Client: The target is 7,8-dihydroneopterin aldolase from Mesangiospermae: MDDEEIVKGDKLILRGLMFHGFHGVKPEERKLGQKFLVEVDAWLDLRAAGKSDNLVDSVSYTDIYRRIVKDIMEGPPQNLLESVAHLIASTTLTKFPQISAVRVKVGKPHVSVPGPVDYLGVEILRKRSDVQQ

The starting antibody Fv, numbered sequentially along each chain, is: VH: EVQLVQSGAEVKKPGESLKISCQAFGYSFTEYSIEWIRQMPGQGLEWIGLIYPSISYVNYNENFKGQATLSADKSSSTAYLQWSSLKASDTAMYFCARQAPFSSGYDALDYWGQGTMVTVSS VL: DVVMTQTPLSLPVTPGEPASISCTSGQSPLDDDDLPDLHWYLQKPGQSPKLLIYKLSERASGVPDRFSGSGSGTDFTLKISRVEAEDVGVYFCSQSRLFFITFGQGTKLEIK

Predicted starting complex, target first:
């Protein structure tokens, strides 16, 4: 399946994930922390789970949220949102072989920069081929 | 059987560097983290850091940044701890350990190496 | 980040008597609902640490049922209902996450 067809198929959706974290390079970010908003899409074939009604045929949304995203967002600080997003995506692909692609959006809704800024962040897409084979 | 086998004891002088190996057997090396822990004589456990070989990710305890370097060789299923510019206070037992399988739902250290004693003296 | 504090640090016990070790977390591993990340290790004399209790209360393979773990909020307890001579060693509580781990200071259990 080519890359474009992968991201048009079935997926798990995680939205509105909020965390207090210390990611960033500025002293106040490292010391005081701030709110981060995270979204994750994880592409995998959901047909077997849809027929069997069995979690073993799918992927636990709670494992992605609590064991990967939460641990990264609330864990050791990274300098860049690009690194945070990449770590979420690559870890998800590694821990769940049945996932073919992951989209991650990480943002700071209350950034500490001059001017009327509502939201700053990154959004990445990682496919299985992007993680070291 | 899962097993972590560490390199032998070392005696060092202050200012020298250290490289300890931890070879994994009985499981898929790249699917698990290797954690490094040290224990000074008569003291508790200090987490040094971890490496995830599959994604080339390394994370360090802030207290050991700039001193410890973690690496892995996937082809030999071996993780390494390097320590620069040793001090007498770095005299300790150094352990490697593996996280439990992700599917188990917890992240405890289920297998530990036998330890590598490192003595730093003038 | 997370500080784990054990009490007592030294625990002399008479064989056959109960023992209890407390572990307090600076941040609750349970505040985020059902996070099973509090564990206990035993390091017997001259040995590497071994997993004793995981996910707060689950015994590792081969661990006798005289060992039990419990807790809520920031306070956790390891109990030994009847101490035996083979239980001598240092007990560590630990909060493990996918990307980092913290240990308590250790509790040395000794026979009186």
């Amino acid at each position: 399946m080519d890359d474009e067809e992968i991201v048009k198929g079935d997926k798990l959706i995680l939205r509105g994930l909020m965390f207090h974290g210390f990611h960033g390079v500025k002293p106040e970010e490292r010391k005081l922390g701030q709110k981060f908003l995270v979204e994750v899409d994880a592409w995998l074939d959901l047909r077997a789970a849809g027929k069997s009604d069995n979690l073993v045929d799918s992927v636990s949304y709670t494992d992605i949220y609590r064991r990967i995203v939460k641990d990264i967002m609330e864990g050791p600080p990274q300098n860049l949102l690009e690194s945070v997003a990449h770590l979420i995506a690559s870890t998800t692909l590694t821990k769940f072989p049945q996932i073919s692609a992951v989209r991650v959006k990480v943002g700071k809704p209350h950034v500490s920069v001059p001017g009327p800024v509502d939201y700053l962040g990154v959004e990445i897409l990682r496919k299985r081929s992007d993680v070291q084979q | 059987e899962v097993q972590l086998v560490q390199s032998g004891a070392e005696v060092k002088k202050p200012g020298e560097s250290l490289k300890i190996s931890c070879q994994a057997f009985g499981y898929s090396f790249t699917e698990y983290s290797i954690e490094w822990i040290r224990q000074m004589p008569g003291q508790g456990l200090e987490w040094i850091g971890l490496i995830y070989p599959s994604i080339s990710y390394v994370n360090y305890n802030e207290n050991f940044k700039g001193q410890a370097t973690l690496s892995a060789d996937k082809s030999s299923s071996t993780a390494y701890l390097q320590w620069s510019s040793l001090k007498a206070s770095d005299t300790a037992m150094y352990f490697c350990a593996r996280q439990a399988p992700f599917s188990s739902g917890y992240d405890a250290l289920d297998y530990w190496g036998q330890g590598t004693m490192v003595t730093v003296s003038s | 980040d997370v500080v784990m504090t054990q009490t007592p640090l030294s625990l002399p016990v008479t064989p056959g008597e109960p023992a209890s070790i407390s572990c307090t977390s600076g941040q609750s591993p349970l505040d985020d609902d059902d996070l099973p990340d509090l564990h206990w290790y035993l390091q017997k004399p001259g040995q590497s640490p071994k997993l004793l209790i995981y996910k707060l209360s689950e015994r590792a393979s081969g661990v006798p049922d005289r060992f039990s773990g419990s807790g809520s909020g920031t306070d956790f307890t390891l109990k030994i209902s009847r101490v035996e001579a083979e239980d001598v060693g240092v007990y560590f509580c630990s909060q493990s996450r996918l990307f980092f781990i913290t240990f308590g200071q250790g509790t040395k259990l000794e026979i009186k």

Consultant: All structures and binding effects here are computed, not measured.

Client: What happens with VH E31S, Y52L and G105Y plus VL D37Y?

Consultant: This candidate ranks worse, so the starting template stays. VH Glu31 and Tyr52 only graze target Lys95, VH Gly105 grazes target Arg67, and VL Asp37 has no stable partner. The mutant cannot be placed reliably, and those faint contacts don't explain why.

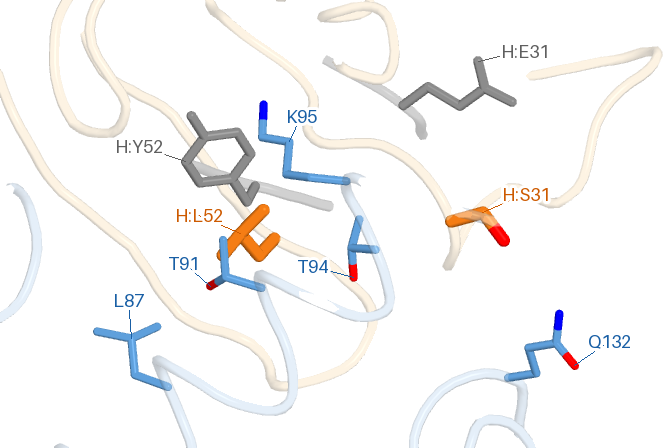
VH Y52L and E31S with target Thr91, Thr94, Lys95 and Gln132; old side chains are gray, new ones orange and target residues blue. Dashes in these pictures mark polar contacts in a single prediction; only those that persist from model to model count as bonds in the text.

Client: And VH Y52N with VL F99Y?

Consultant: The predicted effect is negative, with no dependable binding arrangement. VL Phe99, in CDR-L3, lies against target Asp71, Ile72, Leu87 and Thr91. A hydroxyl may suit that largely nonpolar patch poorly, though the VH mutation could also contribute.

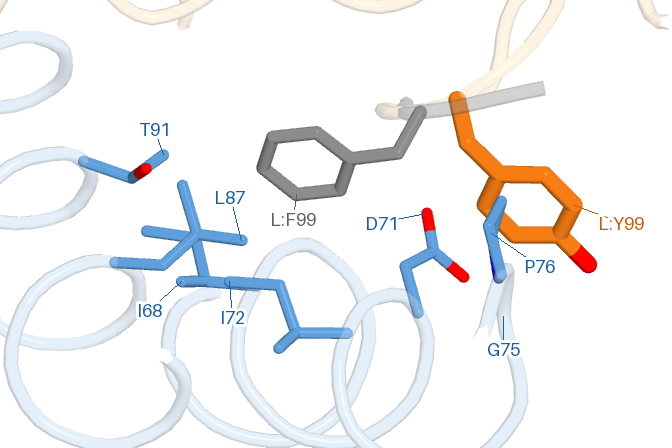
VL F99Y with target Asp71, Ile72, Leu87 and Thr91.

Client: What about VH Y52L, Y57F and S103G with VL P36K?

Consultant: Predicted binding is improved, making this the template. In CDR-L1, Lys36 forms a salt bridge with target Asp63, where proline had no lasting contact. VH Phe57 keeps tyrosine's contact with target Leu87, while VH Leu52 and Gly103 brush target Thr91 and Lys95 respectively. VH Asp107 now pairs with that lysine. Better charge matching plausibly helps, but no mutation is tested alone.

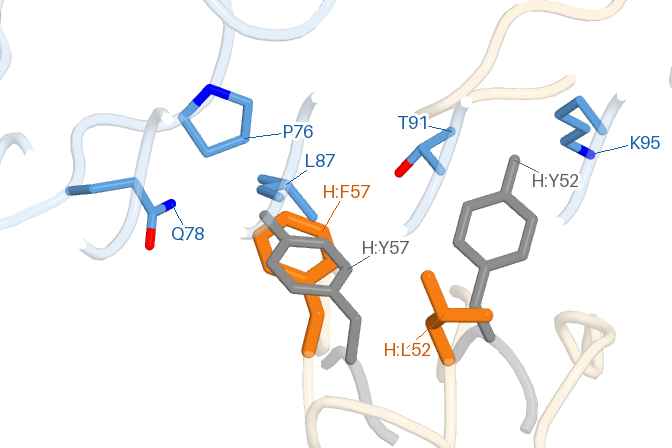
VH Y57F and Y52L with target Leu87, Thr91 and Lys95.

Client: How do VH T30Y, I55L and F102E fare?

Consultant: They rank far worse, leaving the pose uncertain. In the template, CDR-H3's Phe102 nestles among target Asp63, Arg67, Ile68, Lys95 and Phe96. Glutamate would put charge where the ring meets greasy side chains, probably at a cost. VH Ile55's fit against target His86 and Leu87 may suffer too.

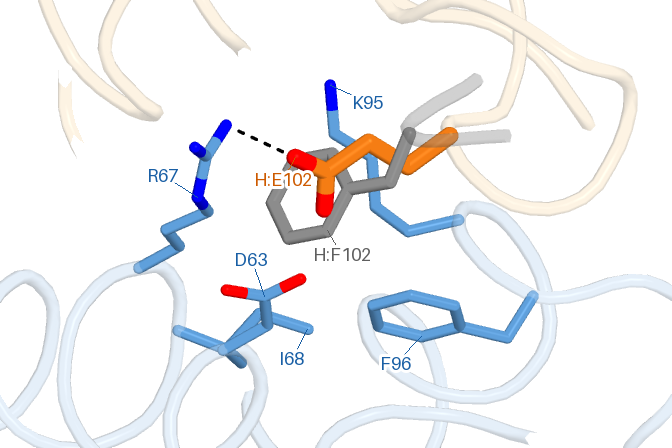
VH F102E with target Asp63, Arg67, Ile68, Lys95 and Phe96.

Client: Suppose we take VH Y32F and D107H with VL D33S.

Consultant: Predicted binding is reduced. VL Ser33 hydrogen-bonds to target Arg66 and, through backbone, Arg67. However, VH His107 merely rests against target Lys95, where aspartate made a salt bridge. VH Tyr106 also loses target Asp63, and VH Phe32 drops a faint contact with target Thr94. These losses seem to outweigh the gains.

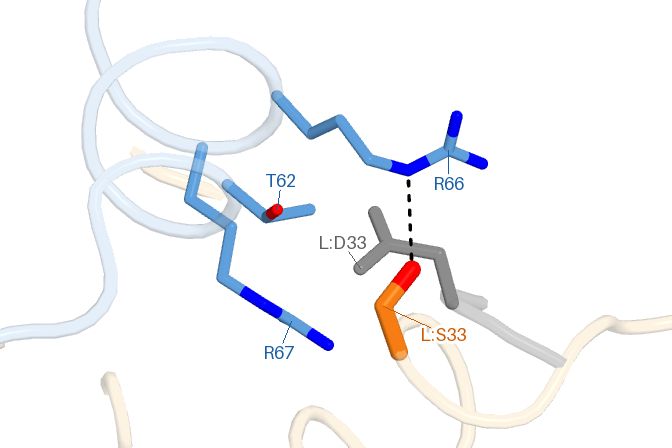
VL D33S with target Thr62, Arg66 and Arg67.

Client: What of VH F102W with VL D33L, D37I and L98M?

Consultant: The predicted effect is strongly negative, and no convincing complex emerges. Tryptophan may be too large for VH Phe102's niche. The VL mutations also remove Asp37's salt bridge to target Arg67 and alter Leu98, which sits against target Asp71, Ile72 and Thr91. The causes cannot be separated.

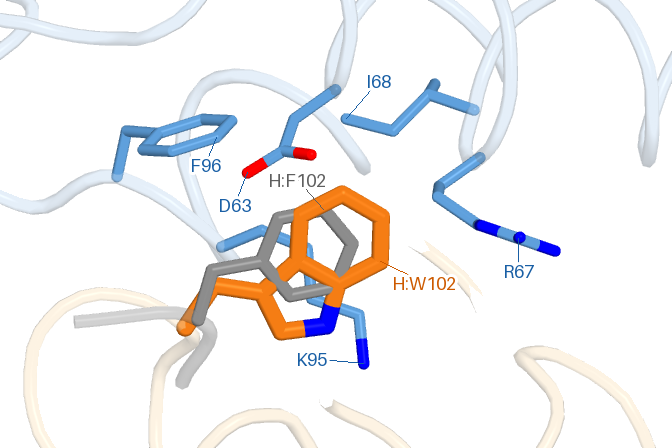
VH F102W with target Arg67, Ile68, Lys95 and Phe96.

Client: And VH D107F with VL D37N?

Consultant: That ranks far worse, with no trustworthy pose. Both aspartates make salt bridges, VH Asp107 to target Lys95 and VL Asp37 to target Arg67. As with histidine, neutralizing VH position 107 may leave the lysine poorly compensated.

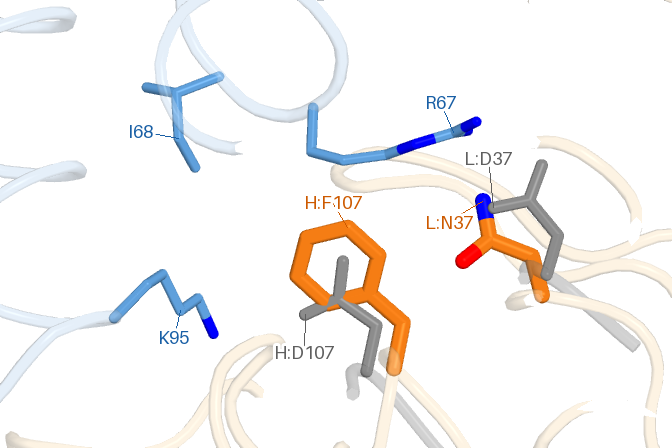
VH D107F and VL D37N with target Arg67 and Lys95.

Client: How about VH F57S and Q99Y with VL K36E and L98F?

Consultant: Predicted binding is sharply reduced, and the placement is unresolved. VL Glu36 would face target Asp63 with like charge. VH Ser57 offers target Leu87 little surface, VH Tyr99 replaces a glutamine hydrogen-bonded to target Lys95, and VL Phe98 may crowd leucine's site. Any of these could matter.

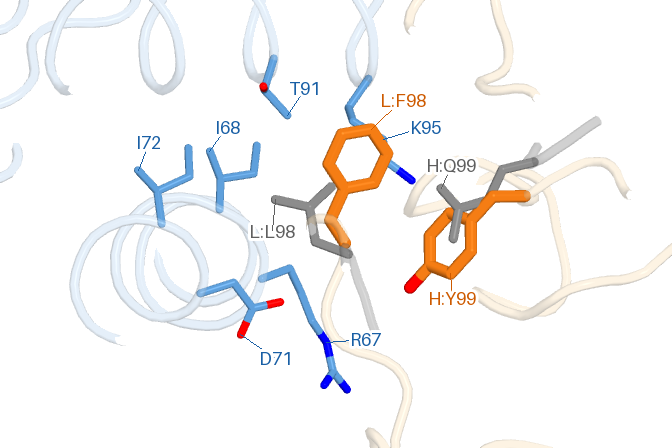
VL L98F and VH Q99Y with target Asp71, Ile72, Thr91 and Lys95.

Client: What does VH F57Y with VL R97G do?

Consultant: It ranks far worse and yields no credible pose. VH Tyr57 already contacted target Leu87 in the starting design, so I suspect the glycine more. It removes VL Arg97's salt bridge to target Asp71 and may loosen CDR-L3.

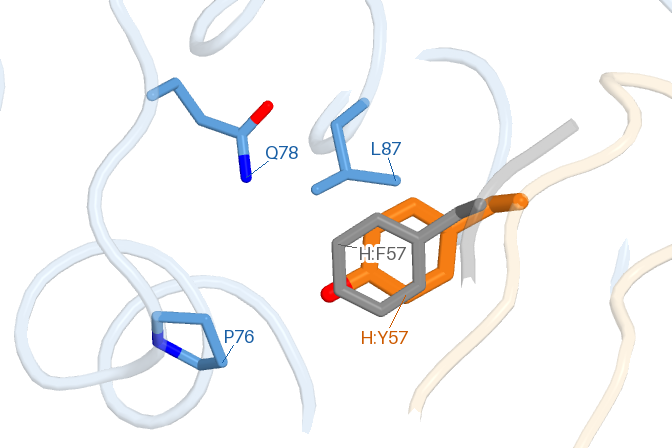
VH F57Y with target Pro76, Gln78 and Leu87.

Client: Consider VH E31L and L52E with VL S96Q and L98E.

Consultant: The predicted effect is heavily negative, with the docking left uncertain. VL Leu98 makes a backbone hydrogen bond with target Asp71, so glutamate there could bring like charges together and forfeit nonpolar contact. VH Glu31's hydrogen bond to target Gln132 would also go.

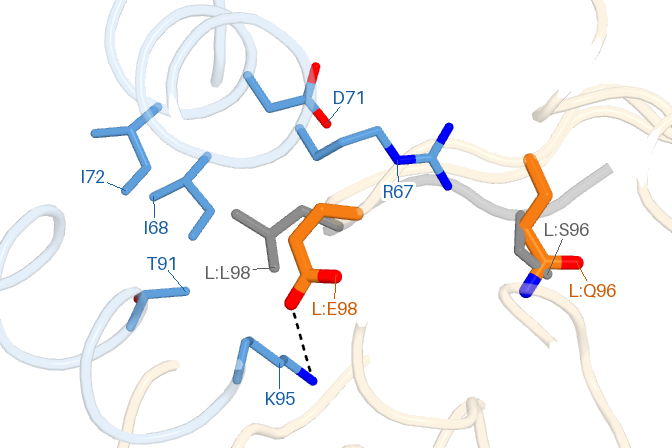
VL L98E and S96Q with target Arg67, Asp71, Ile72 and Thr91.

Client: And VL R97Y with L98F?

Consultant: This candidate ranks far worse and lacks a reliable pose. Tyrosine cannot reproduce arginine's salt bridge to target Asp71, and adjacent rings may be too bulky against that helix.

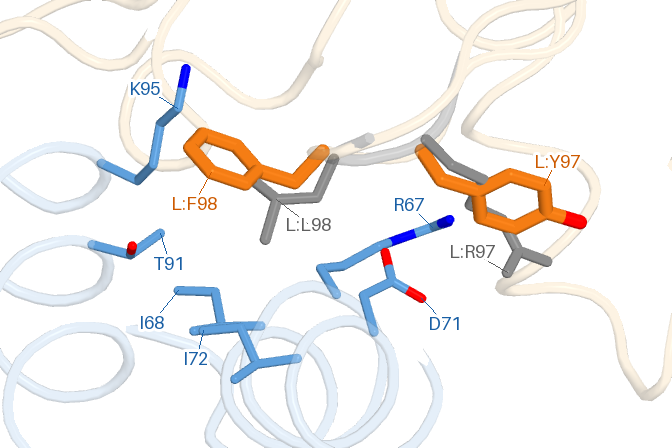
VL L98F and R97Y with target Arg67, Asp71, Ile72 and Thr91.

Client: What about VH L52Y with VL D37Y?

Consultant: Predicted binding is greatly reduced, without a clear arrangement. VH Leu52 only skims target Thr91, and tyrosine may fit this template less well. VL Tyr37 gives up the salt bridge to target Arg67. Neither is isolated as the cause.

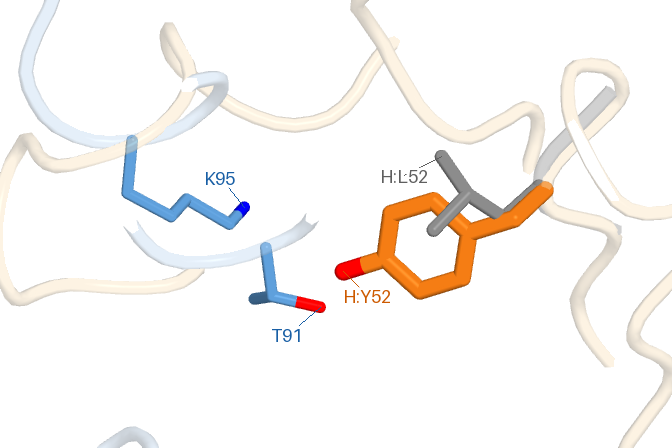
VH L52Y with target Thr91 and Lys95, the variant overlaid on the template's pose.

Client: How does VH G105K with VL D37F compare?

Consultant: It ranks better and becomes the template. VL Phe37 lies against target Arg67 in place of the salt bridge, VL Leu98 gains contact with target Ile68, and VH Lys105 finds no stable partner. Rings can pair well with arginine, and the acid is evidently dispensable. Candidates with tyrosine, isoleucine or asparagine there ranked lower, but each carried other mutations.

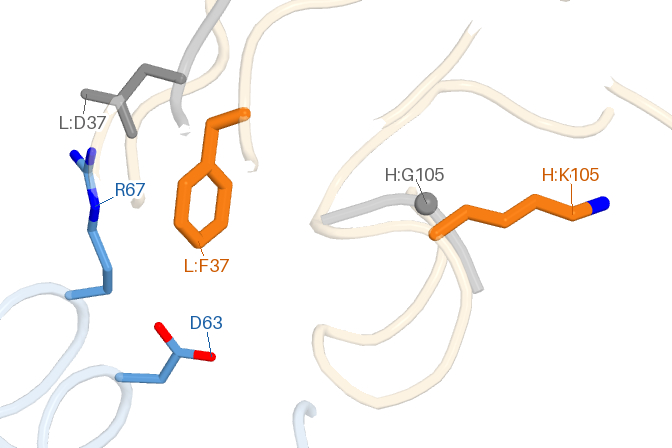
VL D37F and VH G105K with target Asp63 and Arg67.

Client: And VH E31S and Q99D with VL S96P?

Consultant: The predicted effect is positive, so these enter the template. VH Asp99 turns a hydrogen bond with target Lys95 into a salt bridge. VL Pro96 and VH framework Lys74 gain backbone hydrogen bonds with target Arg67 and Gln133 respectively. VH Ser31 gives up target Gln132, while VL Asp33's backbone bond to target Arg67 and VL Leu98's contact with target Ile68 disappear. The extra acid beside the lysine may help, but the credit is shared.

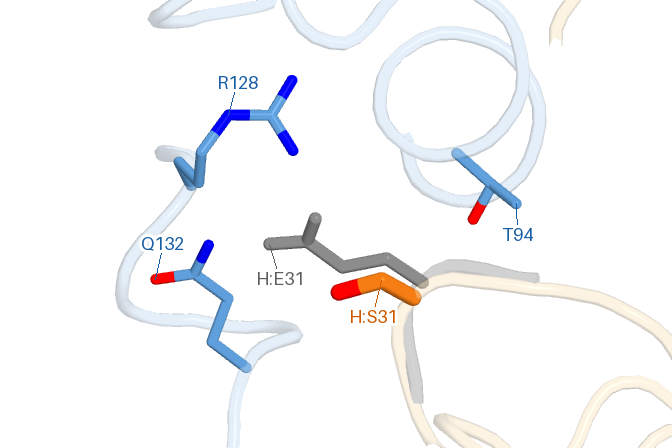
VH E31S with target Thr94, Arg128 and Gln132.

Client: What happens with VH L52F plus VL D33W and D34E?

Consultant: That ranks worse. VL Trp33 spreads over target Thr62, Asp63, Arg66 and Arg67, but VL Glu34 bridges only to Arg66, whereas aspartate also reached Arg67. VH Phe52 meets target Lys95 instead of Thr94. VH Asp99 loses its salt bridge, and VH Ile55 loses target Leu87. Added surface apparently fails to compensate.

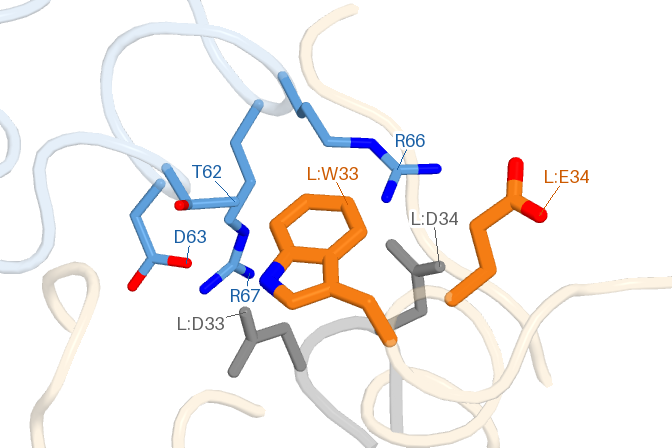
VL D33W and D34E with target Thr62, Asp63, Arg66 and Arg67.

Client: What of VH T30L and P101M with VL D34F and F37L?

Consultant: Predicted binding is much reduced, and the pose is undetermined. VH Thr30's hydrogen bond to the backbone of target Gln133 and VL Asp34's salt bridges need polar side chains. VH Pro101's contact with target Pro97 and VL Phe37's with target Arg67 may also be disturbed.

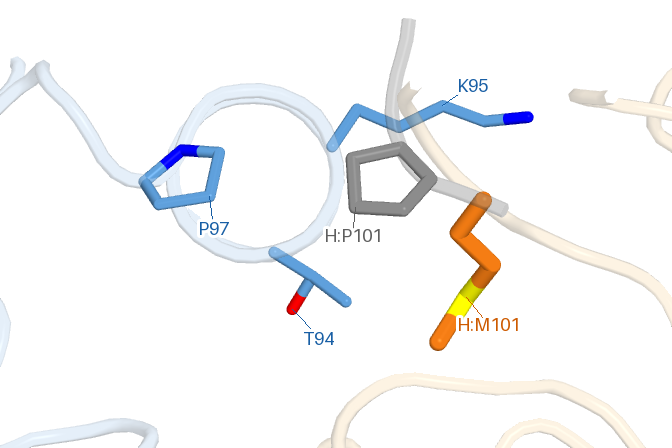
VH P101M with target Thr94, Lys95 and Pro97.

Client: And VL P96H with L98Y?

Consultant: They rank far worse, with no dependable placement. The template's residues make backbone hydrogen bonds with target Arg67 and Asp71 respectively, and bulkier rings could distort that stretch of CDR-L3.

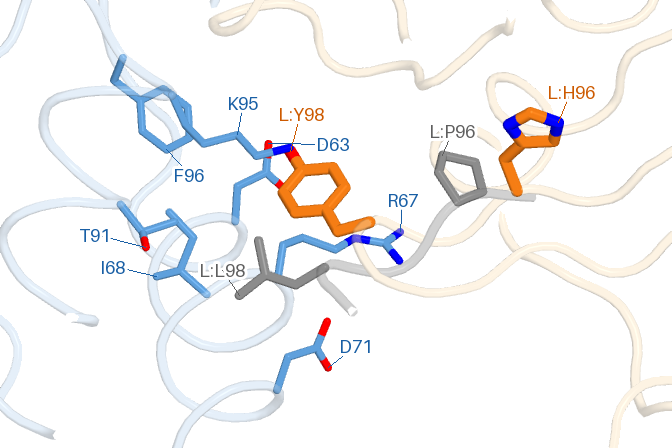
VL L98Y and P96H with target Arg67, Asp71 and Thr91.

Client: Which design comes out on top?

Consultant: The template carrying VH E31S, Y52L, Y57F, Q99D, S103G and G105K with VL P36K, D37F and S96P. It ranks far better than the start, with moderate confidence in its predicted interface.

Its sequence is: VH: EVQLVQSGAEVKKPGESLKISCQAFGYSFTSYSIEWIRQMPGQGLEWIGLILPSISFVNYNENFKGQATLSADKSSSTAYLQWSSLKASDTAMYFCARDAPFGSKYDALDYWGQGTMVTVSS VL: DVVMTQTPLSLPVTPGEPASISCTSGQSPLDDDDLKFLHWYLQKPGQSPKLLIYKLSERASGVPDRFSGSGSGTDFTLKISRVEAEDVGVYFCSQPRLFFITFGQGTKLEIK

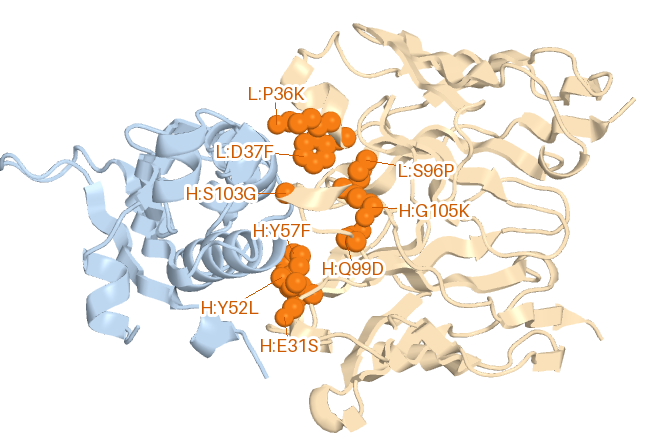
The final complex, with the target pale blue, the binder pale orange and mutated side chains as orange spheres.

Client: So what does this target want from a binder?

Consultant: The predictions favor matched charges around a nonpolar core. Acids at VH 99 and 107 meet target Lys95, and those at VL 31 and 34 meet target Arg66, with Asp34 also reaching Arg67. VL Lys36 and Arg97 answer target Asp63 and Asp71, while VL Phe37 covers target Arg67.

In the core, VH Phe102 sits against target Ile68 and Phe96, VH Ile55 and Phe57 against target Leu87, and VL Leu98 and Phe99 against target Ile72. VH Thr30 and Tyr106 add hydrogen bonds.

The predictions disfavor removing the charge at VH 107 or VL 97, reversing it at VL 36, or putting acids or larger rings at VH 102 or VL 98. Since mutations always came in groups, each positional preference remains an inference.